# Design review: a minibinder for a Pandoraea DUF6966 protein

The target was a DUF6966 domain-containing protein from Pandoraea.

Target sequence: MGPKTQELVEVLTKLADLLKTNGGQHWRAWLLRAKARLENADYSGIEYLLQAYGGMGSFNDFVAAQSAIDGQPTGKPGYVELNDEIDGLRTKAWELATDVKRNHEVQRT

Starting binder sequence: NLVSEEELQRIFKILEEAVDMEGKEYMEKMIEARRVIKEIVESKPPELRGIVRRILLTARKIRRAKLLPERLAREAREGGQ

Here is the predicted structure of the unmutated complex.
Amino acid sequence: MGPKTQELVEVLTKLADLLKTNGGQHWRAWLLRAKARLENADYSGIEYLLQAYGGMGSFNDFVAAQSAIDGQPTGKPGYVELNDEIDGLRTKAWELATDVKRNHEVQRT
Amino acid sequence: NLVSEEELQRIFKILEEAVDMEGKEYMEKMIEARRVIKEIVESKPPELRGIVRRILLTARKIRRAKLLPERLAREAREGGQ
Repeated sequence: MGPKTQELVEVLTKLADLLKTNGGQHWRAWLLRAKARLENADYSGIEYLLQAYGGMGSFNDFVAAQSAIDGQPTGKPGYVELNDEIDGLRTKAWELATDVKRNHEVQRT
Repeated sequence: NLVSEEELQRIFKILEEAVDMEGKEYMEKMIEARRVIKEIVESKPPELRGIVRRILLTARKIRRAKLLPERLAREAREGGQ
């Protein structure tokens, strides 16, 4: 596993942890499946991860701030900071995965 | 009003423009949308910024839910549902 892939695994671990408690179970499961493939040196983990970065409705749209399922707004200041951190890690994961994919595709016939 | 109709339309227009985009193009639209949201929030008195951010994020979520059913089905299924 190359250094960029190792960094990507670390980013995915942090991001999945942030998605535990804020209605993020669908995307958390997706990220963990991609992570597992990368830990097994399976390049398909890159392609699988990038499928989450689609258009509307994809992981690019996920926002943790408004899980209204409980109907009980907590007003906690941390949900604003949480979404900012998710945005940063989501962008970083995309950049790393795209970089790995770009290098891999250049080496193909 | 904490958020004007014009402020909401700035966000909704970006979402509508992005409805058929994906990948990098869509990410850039979402960065633009976040920039607009931040700009609106920062234009408000500090004591209102938390609630204004929540309103805008909720409005974005609701608008996405109205635009999403066909798109989400396509993204989640390789051959339809």

All structures and changes in binding described here were predicted by computation, and none was measured.

## Y26H, I55G and L72E

The binder was changed by Y26H, I55G and L72E, and predicted binding was impaired. Y26, on the binder's second helix, had rested against target G55, M56, N60 and D61 and hydrogen-bonded to D61. I55 and L72, on its third helix, had made no consistent contact with the target. The mutant could not be placed reliably, and the loss could not be assigned to any one mutation. The starting binder remained the parent sequence.

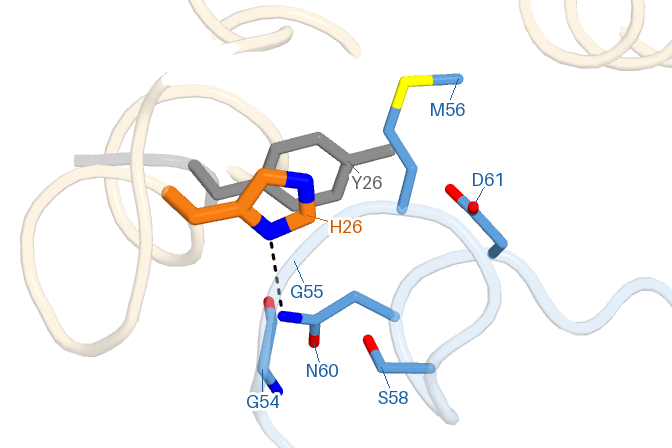
Binder Y26H near target G55, M56, N60 and D61, with the old side chain in gray, the new one in orange and target residues in blue. Dashes in these pictures mark polar contacts in a single prediction; the discussion ignores those that don't recur across predictions.

## K24S

Predicted affinity after K24S stood below that of the parent sequence, and the mutation was dropped. K24, early in the binder's second helix, had lain against target W94. A lysine's long carbon chain can cover part of an indole ring, which serine was probably too short to do, although the mutant's position on the target was too uncertain to confirm this.

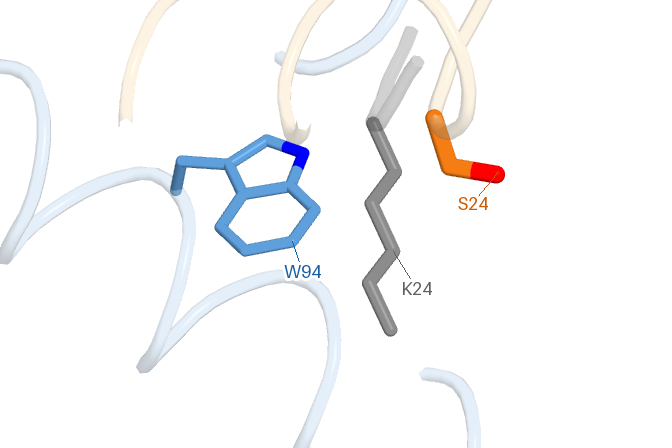
Binder K24S beside target W94.

## R53E

Introducing R53E gave a large improvement in predicted binding, and this mutant became the parent sequence. The arginine, on the binder's third helix, had simply leaned on target V80. Glutamate touched both Y79 and V80 of the target and hydrogen-bonded to their backbone. These residues begin a helix, where exposed amide groups suit a carboxylate, so capping of that helix was a plausible source of the gain. Binder R60 also acquired a salt bridge and a backbone hydrogen bond with target D61, along with contact to V63.

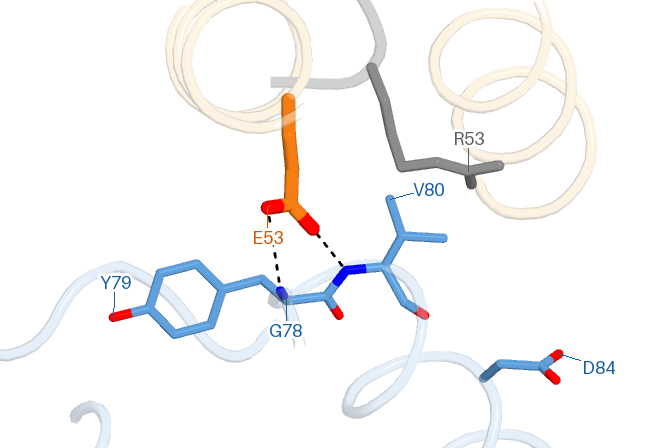
Binder R53E with target G78, Y79, V80 and D84.

## M30P, R54A and R60Y

In the modelled complex, the mutant carrying M30P, R54A and R60Y bound less favorably than the parent sequence, so it was set aside. Tyrosine at binder position 60 still met target V63 but lacked the arginine's polar links to D61. Binder positions 30 and 54 only grazed the target before and after. Elsewhere, binder G23 lost its backbone hydrogen bond to target N60. Proline may have disturbed the second helix, but its effect could not be separated from those of the other mutations.

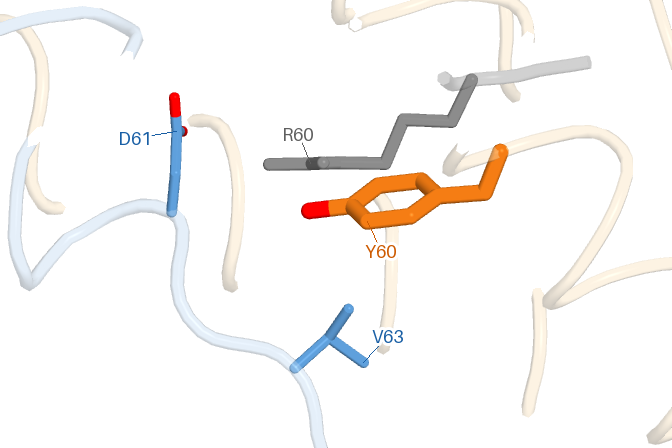
Binder R60Y with target D61 and V63.

## M27I

With M27I, computed binding went down sharply, and the parent sequence was retained. Both side chains, on the binder's second helix, touched target Y53, N60 and W94, so the local contacts did not explain the drop. The losses lay elsewhere: the hydrogen bond from binder G23 to target N60, and the contact of binder L57 with target Y79. A stiffer, beta-branched residue may have altered how the binder was seated.

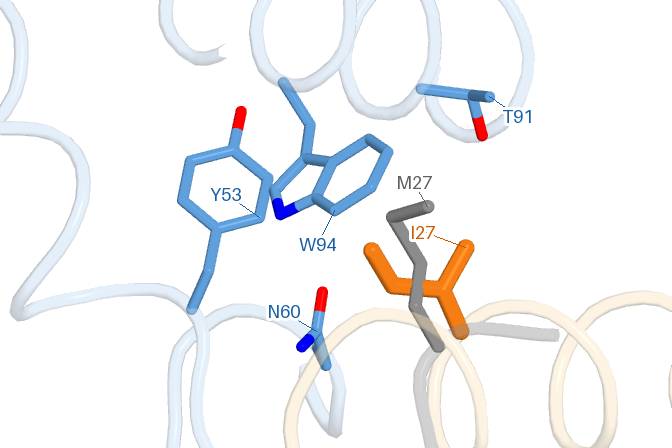
Binder M27I among target Y53, N60, T91 and W94.

## E53D

Changing the binder by E53D had essentially no net effect on predicted binding, and glutamate was kept. The shorter aspartate only brushed target Y79 and V80, without the backbone hydrogen bonds. This qualified the capping explanation: a negative charge near the start of the target helix, or simply the absence of arginine, may have mattered more than those particular bonds.

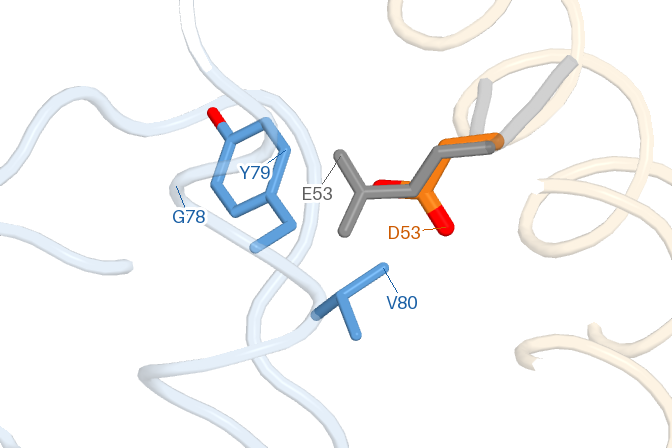
Binder E53D with target G78, Y79 and V80.

## Y26I, M30Y and L57V

Modelled affinity after Y26I, M30Y and L57V stood far below that of the parent sequence, and none was carried forward. Binder Y26 had hydrogen-bonded to target D61, M30 had lightly touched target N60 and D61, and L57 had sat against target Y79. No dependable arrangement of the complex emerged for the mutant. Loss of the tyrosine was a reasonable suspect, though added bulk at position 30 or shorter reach at 57 could have contributed.

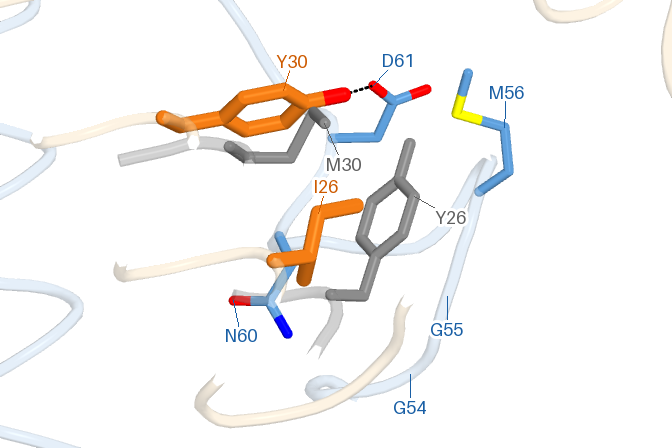
Binder Y26I and M30Y with target G54, G55, M56, N60 and D61.

## L68V

Introducing L68V produced no appreciable shift in expected binding, and the parent sequence stayed as it was. Leucine and valine at this position on the binder's third helix both touched target M56. The flexible methionine apparently accommodated a smaller hydrophobic partner.

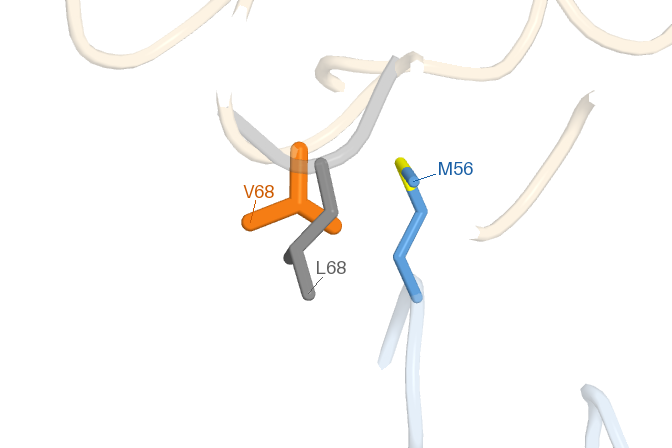
Binder L68V beside target M56.

## Y26N

In the computed complex, the Y26N mutant bound far less favorably than the parent sequence and was rejected. Asparagine held none of the tyrosine's contacts with target G55, M56, N60 and D61, and the binder moved. Its V19, E22 and G23 lost their earlier contacts with the target's G54–M56 loop, while its E25, E28 and I31 reached target G55, W94 and T91, respectively. This single mutation isolated the importance of position 26, where a small polar group apparently could not replace the ring.

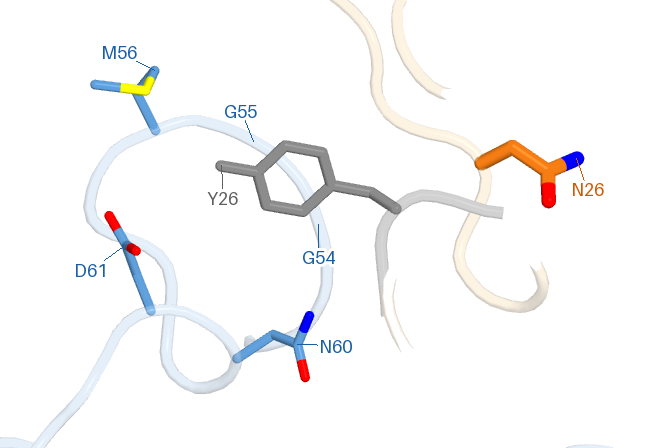
Binder Y26N with target G54, G55, M56, N60 and D61.

## R34K

With R34K, predicted binding fell steeply, so arginine stayed. Lysine, on the binder's second helix, preserved both the contact and the salt bridge with target D87, and it avoided the arginine's close approach to target R90. Those contacts alone did not account for the result. Elsewhere, binder R60 lost its salt bridge and hydrogen bond with target D61, while binder R71 gained a hydrogen bond to the backbone of target M56. Arginine's broad guanidinium group may have supported a geometry that charge alone could not.

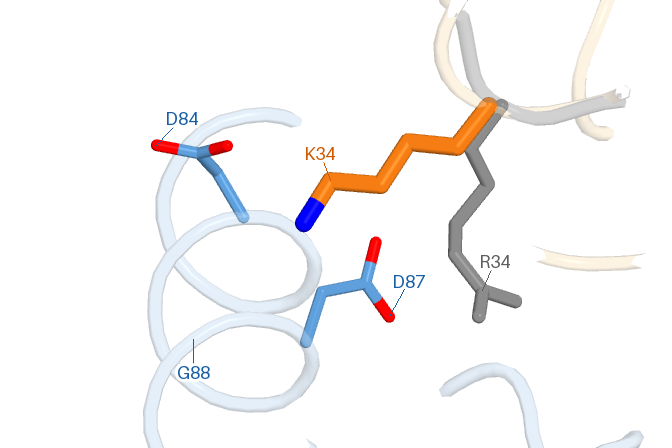
Binder R34K with target D84, D87 and G88, the old binder superimposed on the new pose.

## Y26D

The binder was changed by Y26D, and a severe impairment of predicted binding followed. The mutant had no trustworthy placement on the target and was discarded. Aspartate removed the ring that had covered target G55 and M56, and it would probably have brought a negative charge close to target D61, the tyrosine's hydrogen-bond partner.

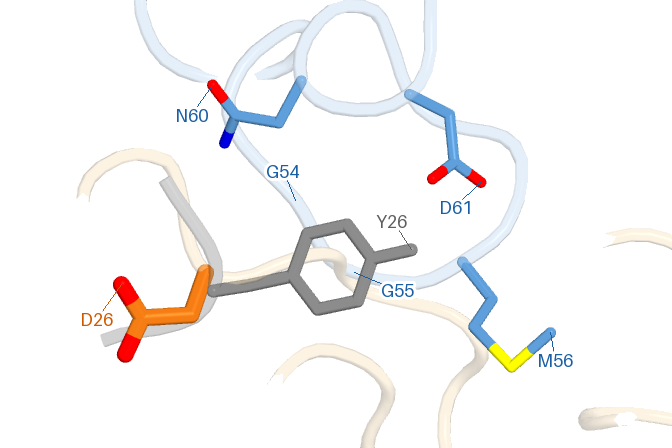
Binder Y26D superimposed on the earlier design's pose, with target G54, G55, M56, N60 and D61.

## Y26W

Computed affinity after Y26W stood far below that of the parent sequence, and tyrosine was retained. How the mutant sat on the target remained unresolved. Aromatic character alone appeared insufficient: tryptophan is bulkier than tyrosine and lacks its hydroxyl, so it may have fitted poorly against target G55, M56 and N60 or failed to bond with D61.

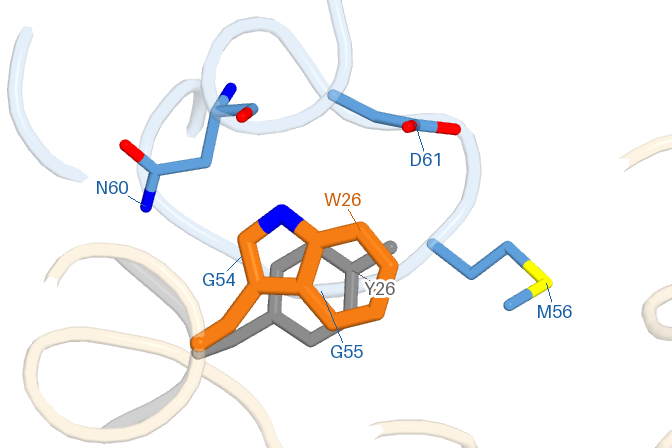
Binder Y26W with target G54, G55, M56, N60 and D61.

## R34E

Introducing R34E brought a decline in modelled binding, and the mutation was not kept. The salt bridge to target D87 disappeared, and glutamate lay against target N83, near the like charge of D84. Binder E53 also came close to target E81, while binder R64 gained contacts with target M56 and D61. This acidic surface probably disfavored another carboxylate. Charge could not be the whole explanation, however, because the conservative lysine had cost more than this reversal.

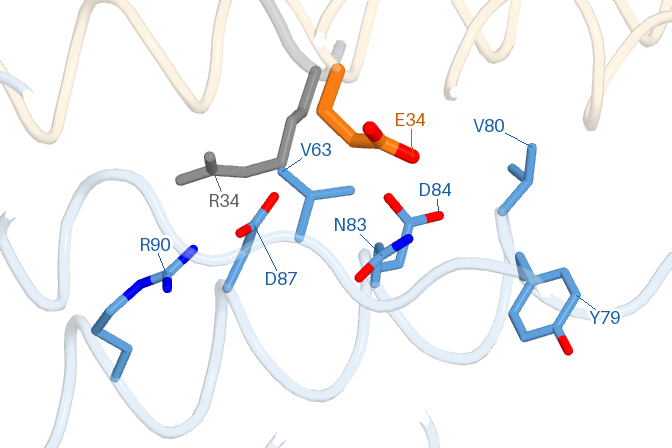
Binder R34E with target residues including N83, D84, D87 and R90.

## Y26H, M27Y and R60N

The mutant combining Y26H, M27Y and R60N was predicted to bind far less favorably than the parent sequence and went no further. It replaced binder Y26 and R60, both polar partners of target D61, and put a rigid ring where binder M27 had met target Y53, N60 and W94. The complex was too uncertain to interpret, and the individual costs could not be separated.

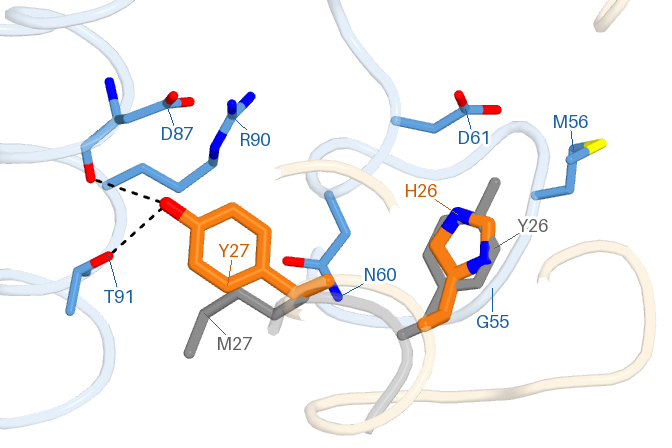
Binder Y26H and M27Y with target G55, M56, N60, D61, D87, R90 and T91.

## L68N

With L68N, expected binding stayed about where it was, and leucine remained in the parent sequence. Asparagine still touched target M56. Binder V19 lost its own contact with that methionine, while binder E22 gained a hydrogen bond to the backbone of target G55. Taken with the valine mutant, this suggested that position 68 did not need a large hydrophobic side chain.

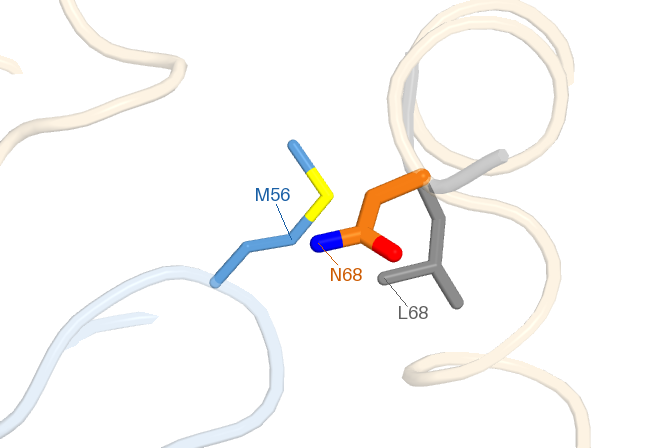
Binder L68N beside target M56.

## R60F

Changing the binder by R60F enhanced predicted binding, and the mutant became the parent sequence. The contacts at this position did not explain why: arginine had bonded to target D61 and touched V63, whereas phenylalanine made no persistent target contact. The benefit may have been indirect. Binder L15 and R64 now reached target M56, and binder R34 hydrogen-bonded to the backbone of target N60, although binder G23 lost its bond to that residue.

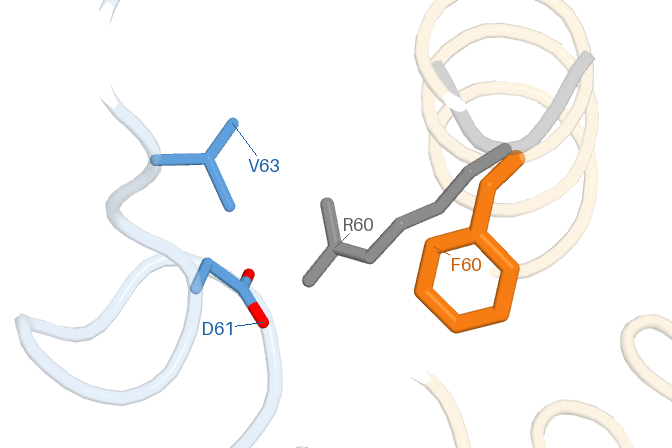
Binder R60F with target D61 and V63.

## R54V, R64L and R71K

Predicted affinity after R54V, R64L and R71K stood far above that of the parent sequence, and all three third-helix mutations were carried forward. Binder L64 kept the arginine's contacts with target M56 and D61 but gave up the salt bridge to D61. V54 newly grazed target Q66, and K71, like the arginine before it, only skimmed target M56.

Elsewhere, binder M30 settled against target N60 and binder E22 bonded to the backbone of target G55, while binder L15 and G23 lost their links to target M56 and G54. Leucine was plausibly a better neighbor for the methionine, but no mutant isolated its contribution.

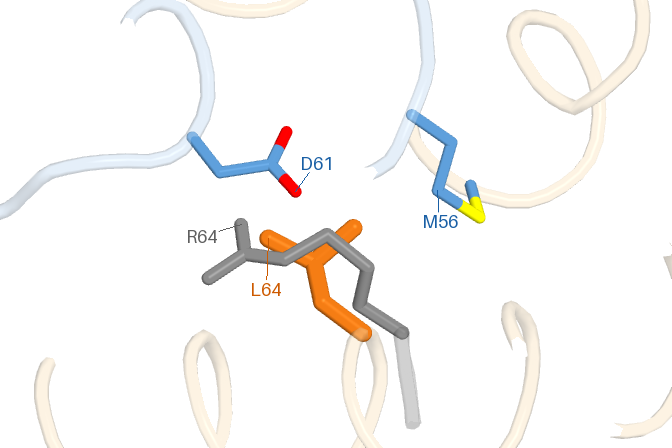
Binder R64L with target M56 and D61.

## F60V

Introducing F60V led to a decline in computed binding, so phenylalanine was kept. In this parent sequence, binder F60 rested against target V63, and the shorter valine made no lasting contact. Binder M30 also lost contact with target N60, and binder E53 lost a hydrogen bond to the backbone of target G78, although binder G23 regained its bond with target G54. The ring's reach or bulk probably helped in this background.

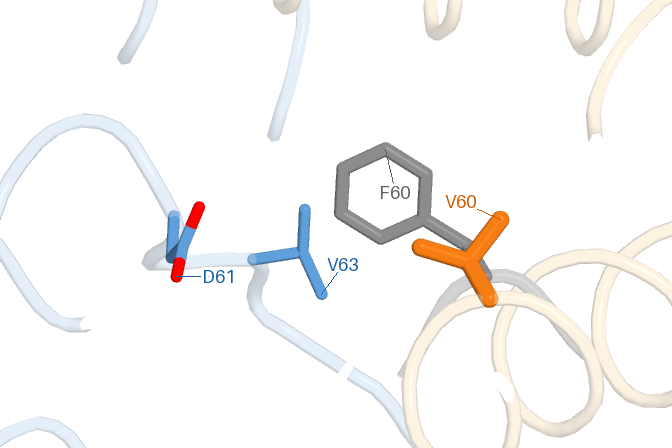
Binder F60V with target D61 and V63.

## The design with R53E, R54V, R60F, R64L and R71K

The best design overall carried R53E, R54V, R60F, R64L and R71K. It was predicted to bind far better than the starting binder, and its interface was modelled with confidence.

Final binder sequence: NLVSEEELQRIFKILEEAVDMEGKEYMEKMIEARRVIKEIVESKPPELRGIVEVILLTAFKIRLAKLLPEKLAREAREGGQ

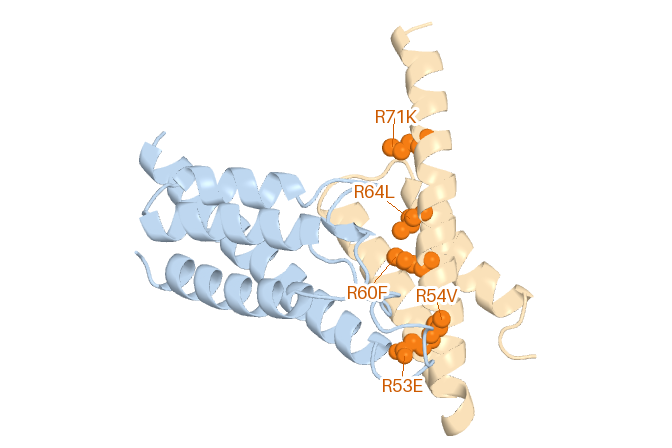
The whole final complex, with the target in pale blue, the binder in pale orange and side chains that differ from the start as orange spheres.

## What the target wants from a binder

On the binder's second helix, the predictions favored tyrosine at 26, covering target G55, M56 and N60 and bonding to D61. They also favored methionine at 27 against target Y53 and W94, lysine's long chain at 24 against W94, and arginine at 34 paired with target D87. Even conservative replacements here, namely Y26W, M27I and R34K, carried large predicted penalties.

On the third helix, they favored an acidic residue over arginine at 53, facing the backbone of target Y79 and V80, with glutamate and aspartate about equal. At 60, near target V63, phenylalanine was preferred to arginine or valine. The best design surrounded target M56 with binder V19, L64, L67 and L68, although L64 was tested only together with V54 and K71, and position 68 tolerated both valine and asparagine.

The predictions argued against replacing Y26, shortening the side chain at 24, or placing an acid at 34. They also gave no reason to preserve every salt bridge, since modelled binding improved in the mutants that gave up those from binder R60 and R64 to target D61.